The target was the theta subunit of DNA polymerase III from Dickeya: MYNIAEKTEDERNKINVDLAASGVAYRERLNIPVIPKDIEEKQPEYLKTYFRERLEHYRQVSKTLPKADSPEYASMRDDVPPSK

The starting binder was an antibody Fv: VH: QVQLQQSDAELVKPGASVKISCKASGYDFTYFNMHWAKQKPEQGLEWIGYIDPDNGYTKYNEKFKGKATLTADKSSSTAYMQLNSLTSEDSAVYFCKRSIYGHWGQGTTLTVSS VL: DIQMTQSPASLSVSVGETVTITCRASENIKGWLAWYQQKQGKSPQLLVYAASELVDGVPSRFSGSGSGTQYSLKINSLQSEDFGSYYCQHIKRIPTTFGGGTRLEIK

Predicted starting complex, target first:
Amino acid sequence: MYNIAEKTEDERNKINVDLAASGVAYRERLNIPVIPKDIEEKQPEYLKTYFRERLEHYRQVSKTLPKADSPEYASMRDDVPPSK
Amino acid sequence: QVQLQQSDAELVKPGASVKISCKASGYDFTYFNMHWAKQKPEQGLEWIGYIDPDNGYTKYNEKFKGKATLTADKSSSTAYMQLNSLTSEDSAVYFCKRSIYGHWGQGTTLTVSS
Amino acid sequence: DIQMTQSPASLSVSVGETVTITCRASENIKGWLAWYQQKQGKSPQLLVYAASELVDGVPSRFSGSGSGTQYSLKINSLQSEDFGSYYCQHIKRIPTTFGGGTRLEIK
Repeated sequence: MYNIAEKTEDERNKINVDLAASGVAYRERLNIPVIPKDIEEKQPEYLKTYFRERLEHYRQVSKTLPKADSPEYASMRDDVPPSK
Repeated sequence: QVQLQQSDAELVKPGASVKISCKASGYDFTYFNMHWAKQKPEQGLEWIGYIDPDNGYTKYNEKFKGKATLTADKSSSTAYMQLNSLTSEDSAVYFCKRSIYGHWGQGTTLTVSS
Repeated sequence: DIQMTQSPASLSVSVGETVTITCRASENIKGWLAWYQQKQGKSPQLLVYAASELVDGVPSRFSGSGSGTQYSLKINSLQSEDFGSYYCQHIKRIPTTFGGGTRLEIK
């Protein structure tokens, strides 16, 4: 019997690693300090290579955003406090 | 591991030009802007400007327009700052830095002496 | 341009004491402020961003606070490795500017 309502532990771990990688890439792009190695060290050992691959993937995706220290974001800093 | 390796200290005469290099490693060079700062001995820090190494766009502090020229070479992952018409006021330690906060290079000391 | 006035310019203290360094901006910078530590002969290192956010790996004895035009860096229970120079920087807009620095020395 196939229980589609539950994800395997491996599938859940990969989803969590994927979210962690995307978080690092977007913090980098938005110039919010992050240490990628510290985040990598929190991942399950067997998924650390997967984390690094996903991080590189999200770094490429985040290139569609302007860099946080570019002119596009200057007017935002006049109106809002920094993200945390 | 992110590293910004700057070129060696320079001793030059007034009126000369110098080109300071900043070689990036451990990350995608085009992913971040490269900023430059000046620190005079016993004094504070000044922001010079930045370059977007992806497209060559530059922004300068007005105080450094005409003094500093920023360039970048994607193929070598190296940013450059050229300083022209040197005077003793240009004697300082110059830093490259990744992004506006950023990881900093080790600094390049420029001494302009008669 | 936004000017940053940092005080004190220097401070002589003993290990174990508590230190407060302040920066005043010439206009409201809405928390767009960073603090750096620079040890002798080294490049600056980021301690605090967004006025109060401690960079991962920085000891919890450091804290940043403030809003508007007035910001502070506090070092509780000073350690021997904390001596050096400290700078604030606003990043509200271009040109970004730094405070004049505070040299923290052993008494």

All that is said here about binding, structures and outcomes alike, comes from computational prediction rather than measurement. Residues are numbered sequentially along each chain, not by an antibody scheme. Binder residues are marked heavy or light, and unmarked residues belong to the target.

The heavy chain lay against the target's helical residues E28, R29, R59 and K63 and made polar contacts with loop residues K67 and D69. The light chain covered the stretch from R77 to K84, while its framework and CDR-H3 met the loop from N31 to P33. Each step mutated the best design so far, called the parent sequence.

In step 1, the heavy Y31F variant was predicted to engage the target about as strongly as the parent sequence did. In CDR-H1, the tyrosine had rested against E28, R29, R59 and K63 and hydrogen-bonded to S62 and the backbone of A25. Phenylalanine, lacking the hydroxyl, lost those bonds but kept the packing and a main-chain bond to R29. The ring therefore seemed to matter more than the hydroxyl. The mutation was not kept.

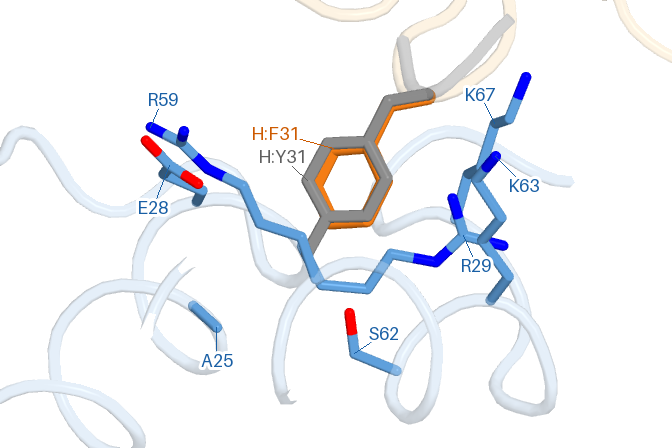
Heavy Y31F is shown with target A25, E28, R29, R59, S62, K63 and K67, with the old side chain gray, the new one orange and the target's residues blue. Each close-up shows one of several predicted models, with close polar atoms joined by dashes; a bond that most other predictions lack is treated as absent in the text.

Step 2 made light Y49E, and predicted recognition of the target was poorer than in the parent sequence. This framework tyrosine had touched I32 and P33 and hydrogen-bonded to R27. The variant could not be placed reliably, but a carboxylate, which is costly to remove from water, plausibly suited those nonpolar neighbours badly.

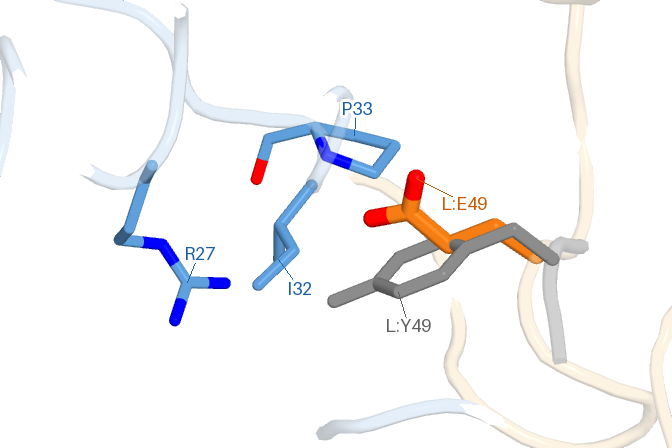
Light Y49E, laid onto the earlier design's pose, is shown beside target R27, I32 and P33.

Once light W32M was made in step 3, the modelled interaction was undermined. The CDR-L1 tryptophan had packed against R77, P81 and P82 and hydrogen-bonded to the backbones of R77 and V80. No dependable binding geometry emerged with methionine, whose flexible side chain probably could not replace a broad ring bearing a hydrogen-bond donor.

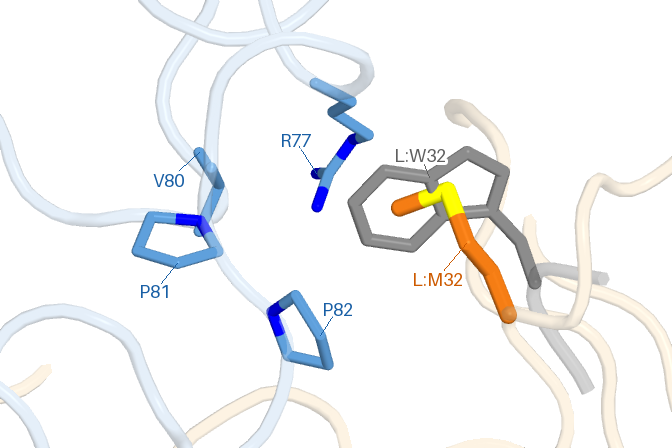
Light W32M appears with target R77, V80, P81 and P82.

Against the parent sequence, the heavy D28Y variant of step 4 lost on predicted affinity. The CDR-H1 aspartate had formed a salt bridge with K63. The tyrosine's position was uncertain, but a neutral ring cannot supply that charge pairing, which likely explained the loss.

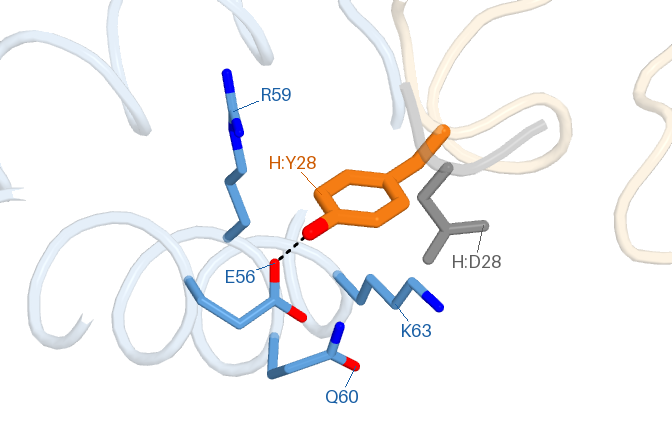
Heavy D28Y is drawn with target E56, R59, Q60 and K63.

Swapping in heavy F32Y + heavy D52Y at step 5 left a far weaker predicted binder. Heavy F32 had leaned on E28, and heavy D52, in CDR-H2, had formed a salt bridge with K67. Trading that charge for bulk was a plausible cause, although the complex was uncertain and this step could not separate the mutations.

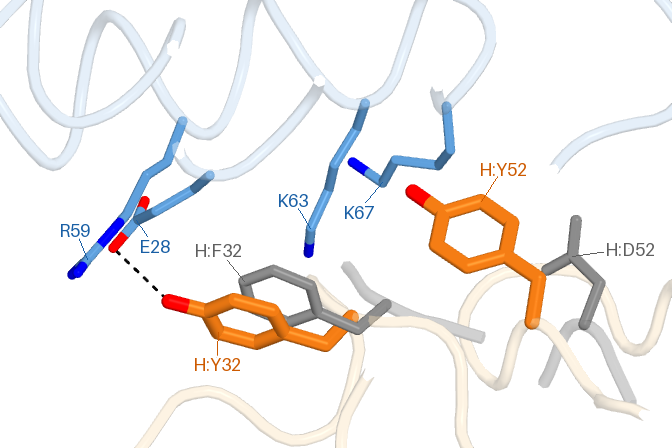
Heavy F32Y + heavy D52Y is shown with target E28, R59, K63 and K67.

In step 6, computed affinity following light V55A + light K92Y turned out lower. Light V55, in CDR-L2, had only grazed P33. Light K92, in CDR-L3, had packed against R77 and D78, bonded to R77 through its main chain and paired its charge with D78. The lysine thus had more to lose, but no trustworthy structure showed what replaced its contacts. The starting design remained the parent sequence.

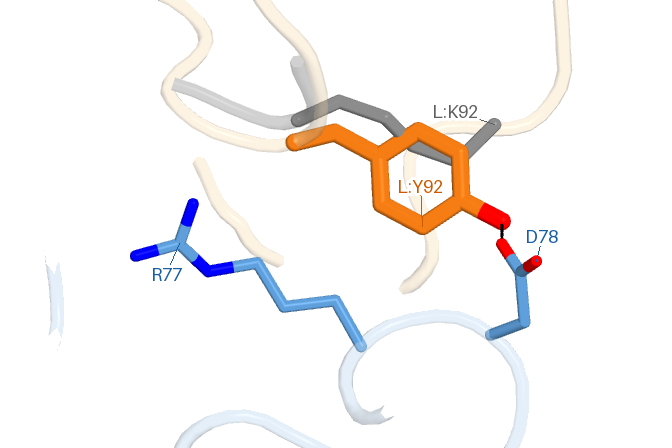
Light K92Y is shown beside target R77 and D78.

In step 7, the heavy Y31F + light I94L variant was predicted to engage the target more strongly than the parent sequence did. The phenylalanine behaved as in step 1, and neither residue at light 94, in CDR-L3, held a lasting target contact. Elsewhere, heavy Y101 gained packing against P33 and a hydrogen bond to the backbone of N31. Since heavy Y31F alone had tied, light I94L apparently helped indirectly, alone or in combination, though its own contacts did not explain how. Both mutations were carried forward.

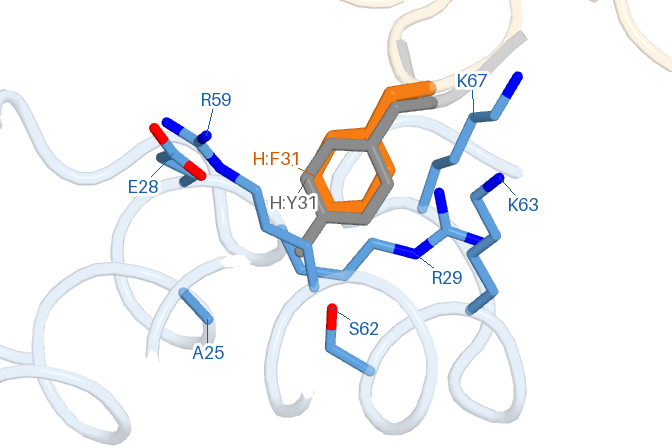
Heavy Y31F appears among target A25, E28, R29, R59, S62, K63 and K67.

Step 8 made heavy D52F + heavy D54G, and predicted recognition was far poorer. This removed both the aspartate paired with K67 and a CDR-H2 neighbour that had brushed the same lysine. The variant had no reliable placement. As in step 5, lost charge near K67 was a reasonable suspect, although glycine could also have loosened the loop.

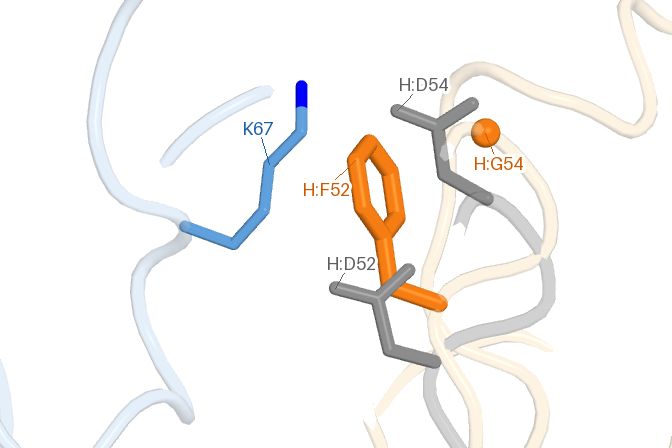
Heavy D52F + heavy D54G is drawn with target K67.

Once heavy Y57E + light K92Y was made in step 9, the modelled interaction was weakened. In CDR-H2, glutamate gave up the old tyrosine's contact with P71. The new light Y92 still touched R77 but lost the main-chain bond to it, and offered D78 a hydrogen bond in place of a salt bridge. Light K30 picked up a salt bridge to D78, while heavy Y101 and light W32 lost bonds to the backbones of N31 and V80, respectively. Either mutation could have been responsible.

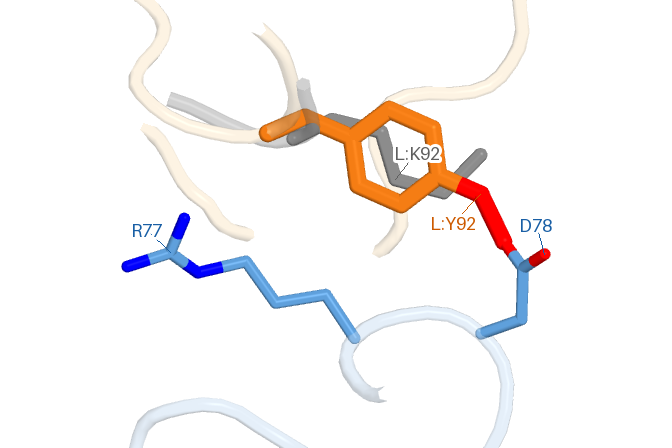
Light K92Y appears with target R77 and D78.

Against the parent sequence, the light Y49S variant of step 10 won on predicted affinity. Serine kept the contact with P33 but gave up R27 and I32. Elsewhere, heavy D54 gained a salt bridge to K67, heavy Y101 a main-chain bond to N31 and light D56 a contact with I35, while heavy Y57 left P71. A small, neutral residue may have let the interface settle differently without the charge introduced in step 2. The mutation joined the parent sequence.

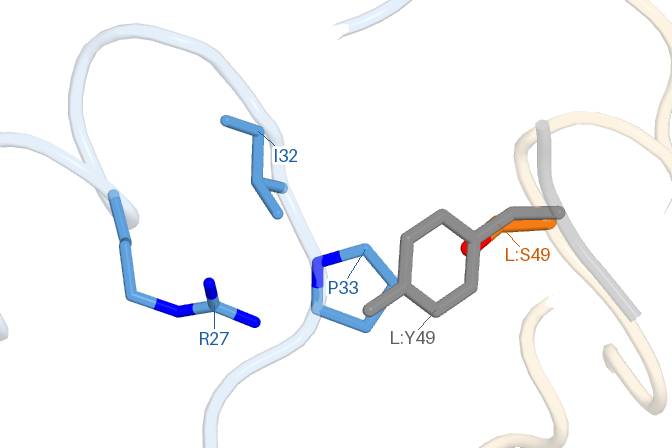
Light Y49S is shown with target R27, I32 and P33.

Swapping in heavy Y101E at step 11 left a weaker predicted binder. The CDR-H3 tyrosine had packed against N31 and P33 and bonded to the backbone of N31. Glutamate retained only the bond from its own main chain to N31, and the salt bridge between heavy D54 and K67 also disappeared. This target loop again seemed to be a poor home for an acid.

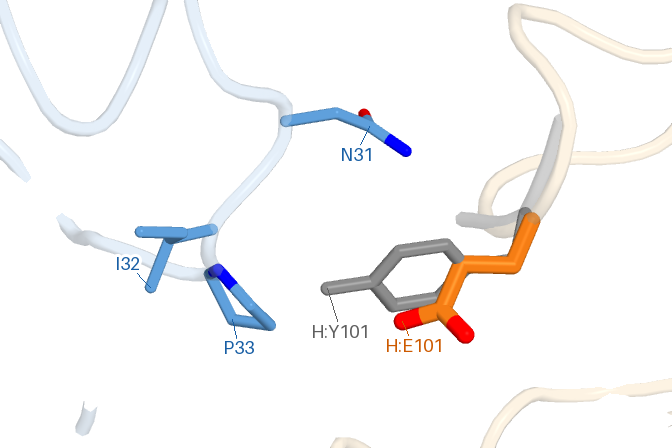
Heavy Y101E is drawn beside target N31, I32 and P33.

In step 12, computed affinity following heavy F31I + light K92T turned out far lower. Shorter, branched side chains replaced both the ring lying against E28, R29, R59 and K63 and the lysine paired with D78. Both losses could have mattered, and the structure was too uncertain to reveal new contacts.

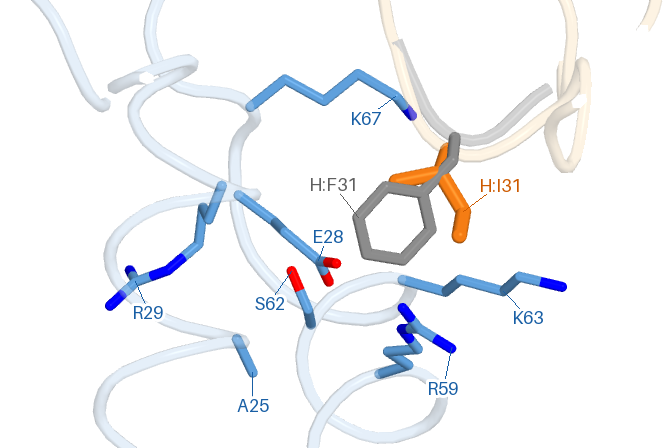
Heavy F31I is shown among target A25, E28, R29, R59, S62, K63 and K67.

In step 13, the heavy F32Y variant was predicted to engage the target more strongly than the parent sequence did. This CDR-H1 ring stayed against E28 and added a hydrogen bond to its backbone, presumably through the new hydroxyl. The mutation was kept. The result also pointed to heavy D52Y as the problem in step 5, although the parent sequence had changed since then.

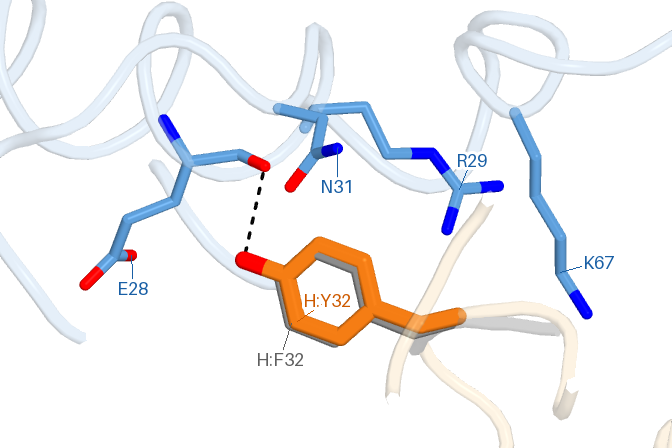
Heavy F32Y appears with target E28, R29, N31 and K67.

Step 14 made light R93Q, and predicted recognition was far poorer. The CDR-L3 arginine had only skimmed R77, and glutamine made no persistent contact. Light A50 and light S52 lost their hold on K84, while light K30 exchanged packing against D79 for a bond to the backbone of D78. The direct contacts did not explain so large a drop; the arginine may have helped position the light-chain loops.

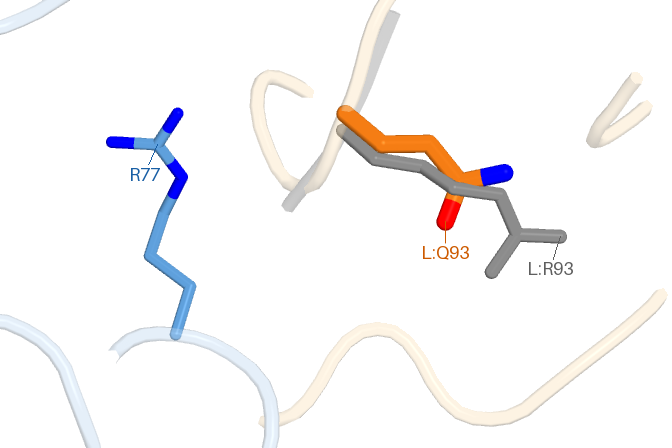
Light R93Q is drawn with target R77.

Once light K92Y was made alone in step 15, the modelled interaction was severely undermined, and no convincing bound arrangement emerged. This isolated the cost of replacing the lysine with tyrosine and suggested that the same mutation had contributed in steps 6 and 9. A long, positive side chain probably suited the position because it could both lie along R77 and pair with D78.

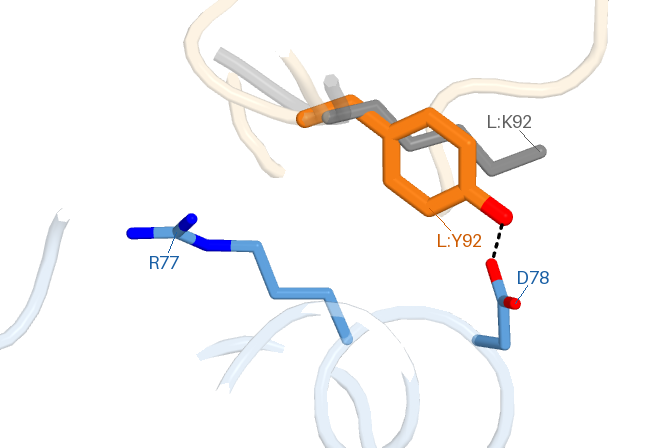
Light K92Y is drawn next to target R77 and D78.

The best design carried heavy Y31F + heavy F32Y + light Y49S + light I94L and was predicted to bind far better than the start, with a confidently modelled interface: VH: QVQLQQSDAELVKPGASVKISCKASGYDFTFYNMHWAKQKPEQGLEWIGYIDPDNGYTKYNEKFKGKATLTADKSSSTAYMQLNSLTSEDSAVYFCKRSIYGHWGQGTTLTVSS VL: DIQMTQSPASLSVSVGETVTITCRASENIKGWLAWYQQKQGKSPQLLVSAASELVDGVPSRFSGSGSGTQYSLKINSLQSEDFGSYYCQHIKRLPTTFGGGTRLEIK

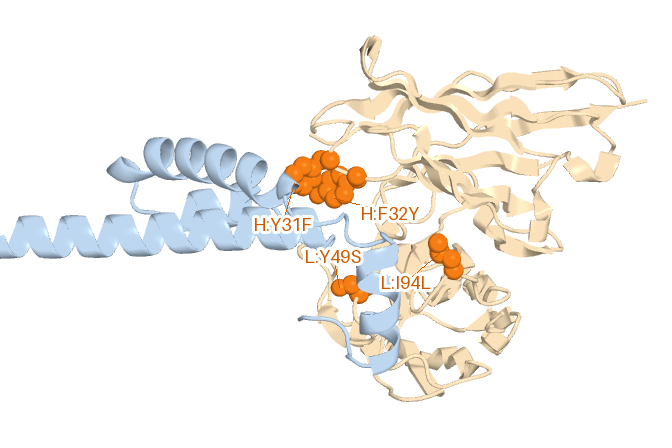
The whole final complex is shown with the target pale blue, the binder pale orange and the side chains that differ from the start as orange spheres.

For this target, the predictions favor matched charges: acids at heavy 28 facing K63 and at heavy 52 and heavy 54 facing K67, and lysine at light 92 facing D78. The two CDR-H2 acids were changed only in double mutants, so their case is less direct. The predictions also favor rings for packing: phenylalanine or tyrosine at heavy 31, tyrosine at heavy 32 against E28, tyrosine at heavy 101 against N31 and P33, and tryptophan at light 32 against R77, P81 and P82. Heavy N33 and heavy H35 supplied hydrogen bonds to D69 but were never varied.

Around these anchors, the predictions favor a small, neutral serine at light 49, arginine at light 93 and, alongside heavy F31, leucine at light 94, even though the last two made little or no contact. They argue against placing glutamate beside the N31 to P33 loop and against trading a salt bridge for an aromatic ring.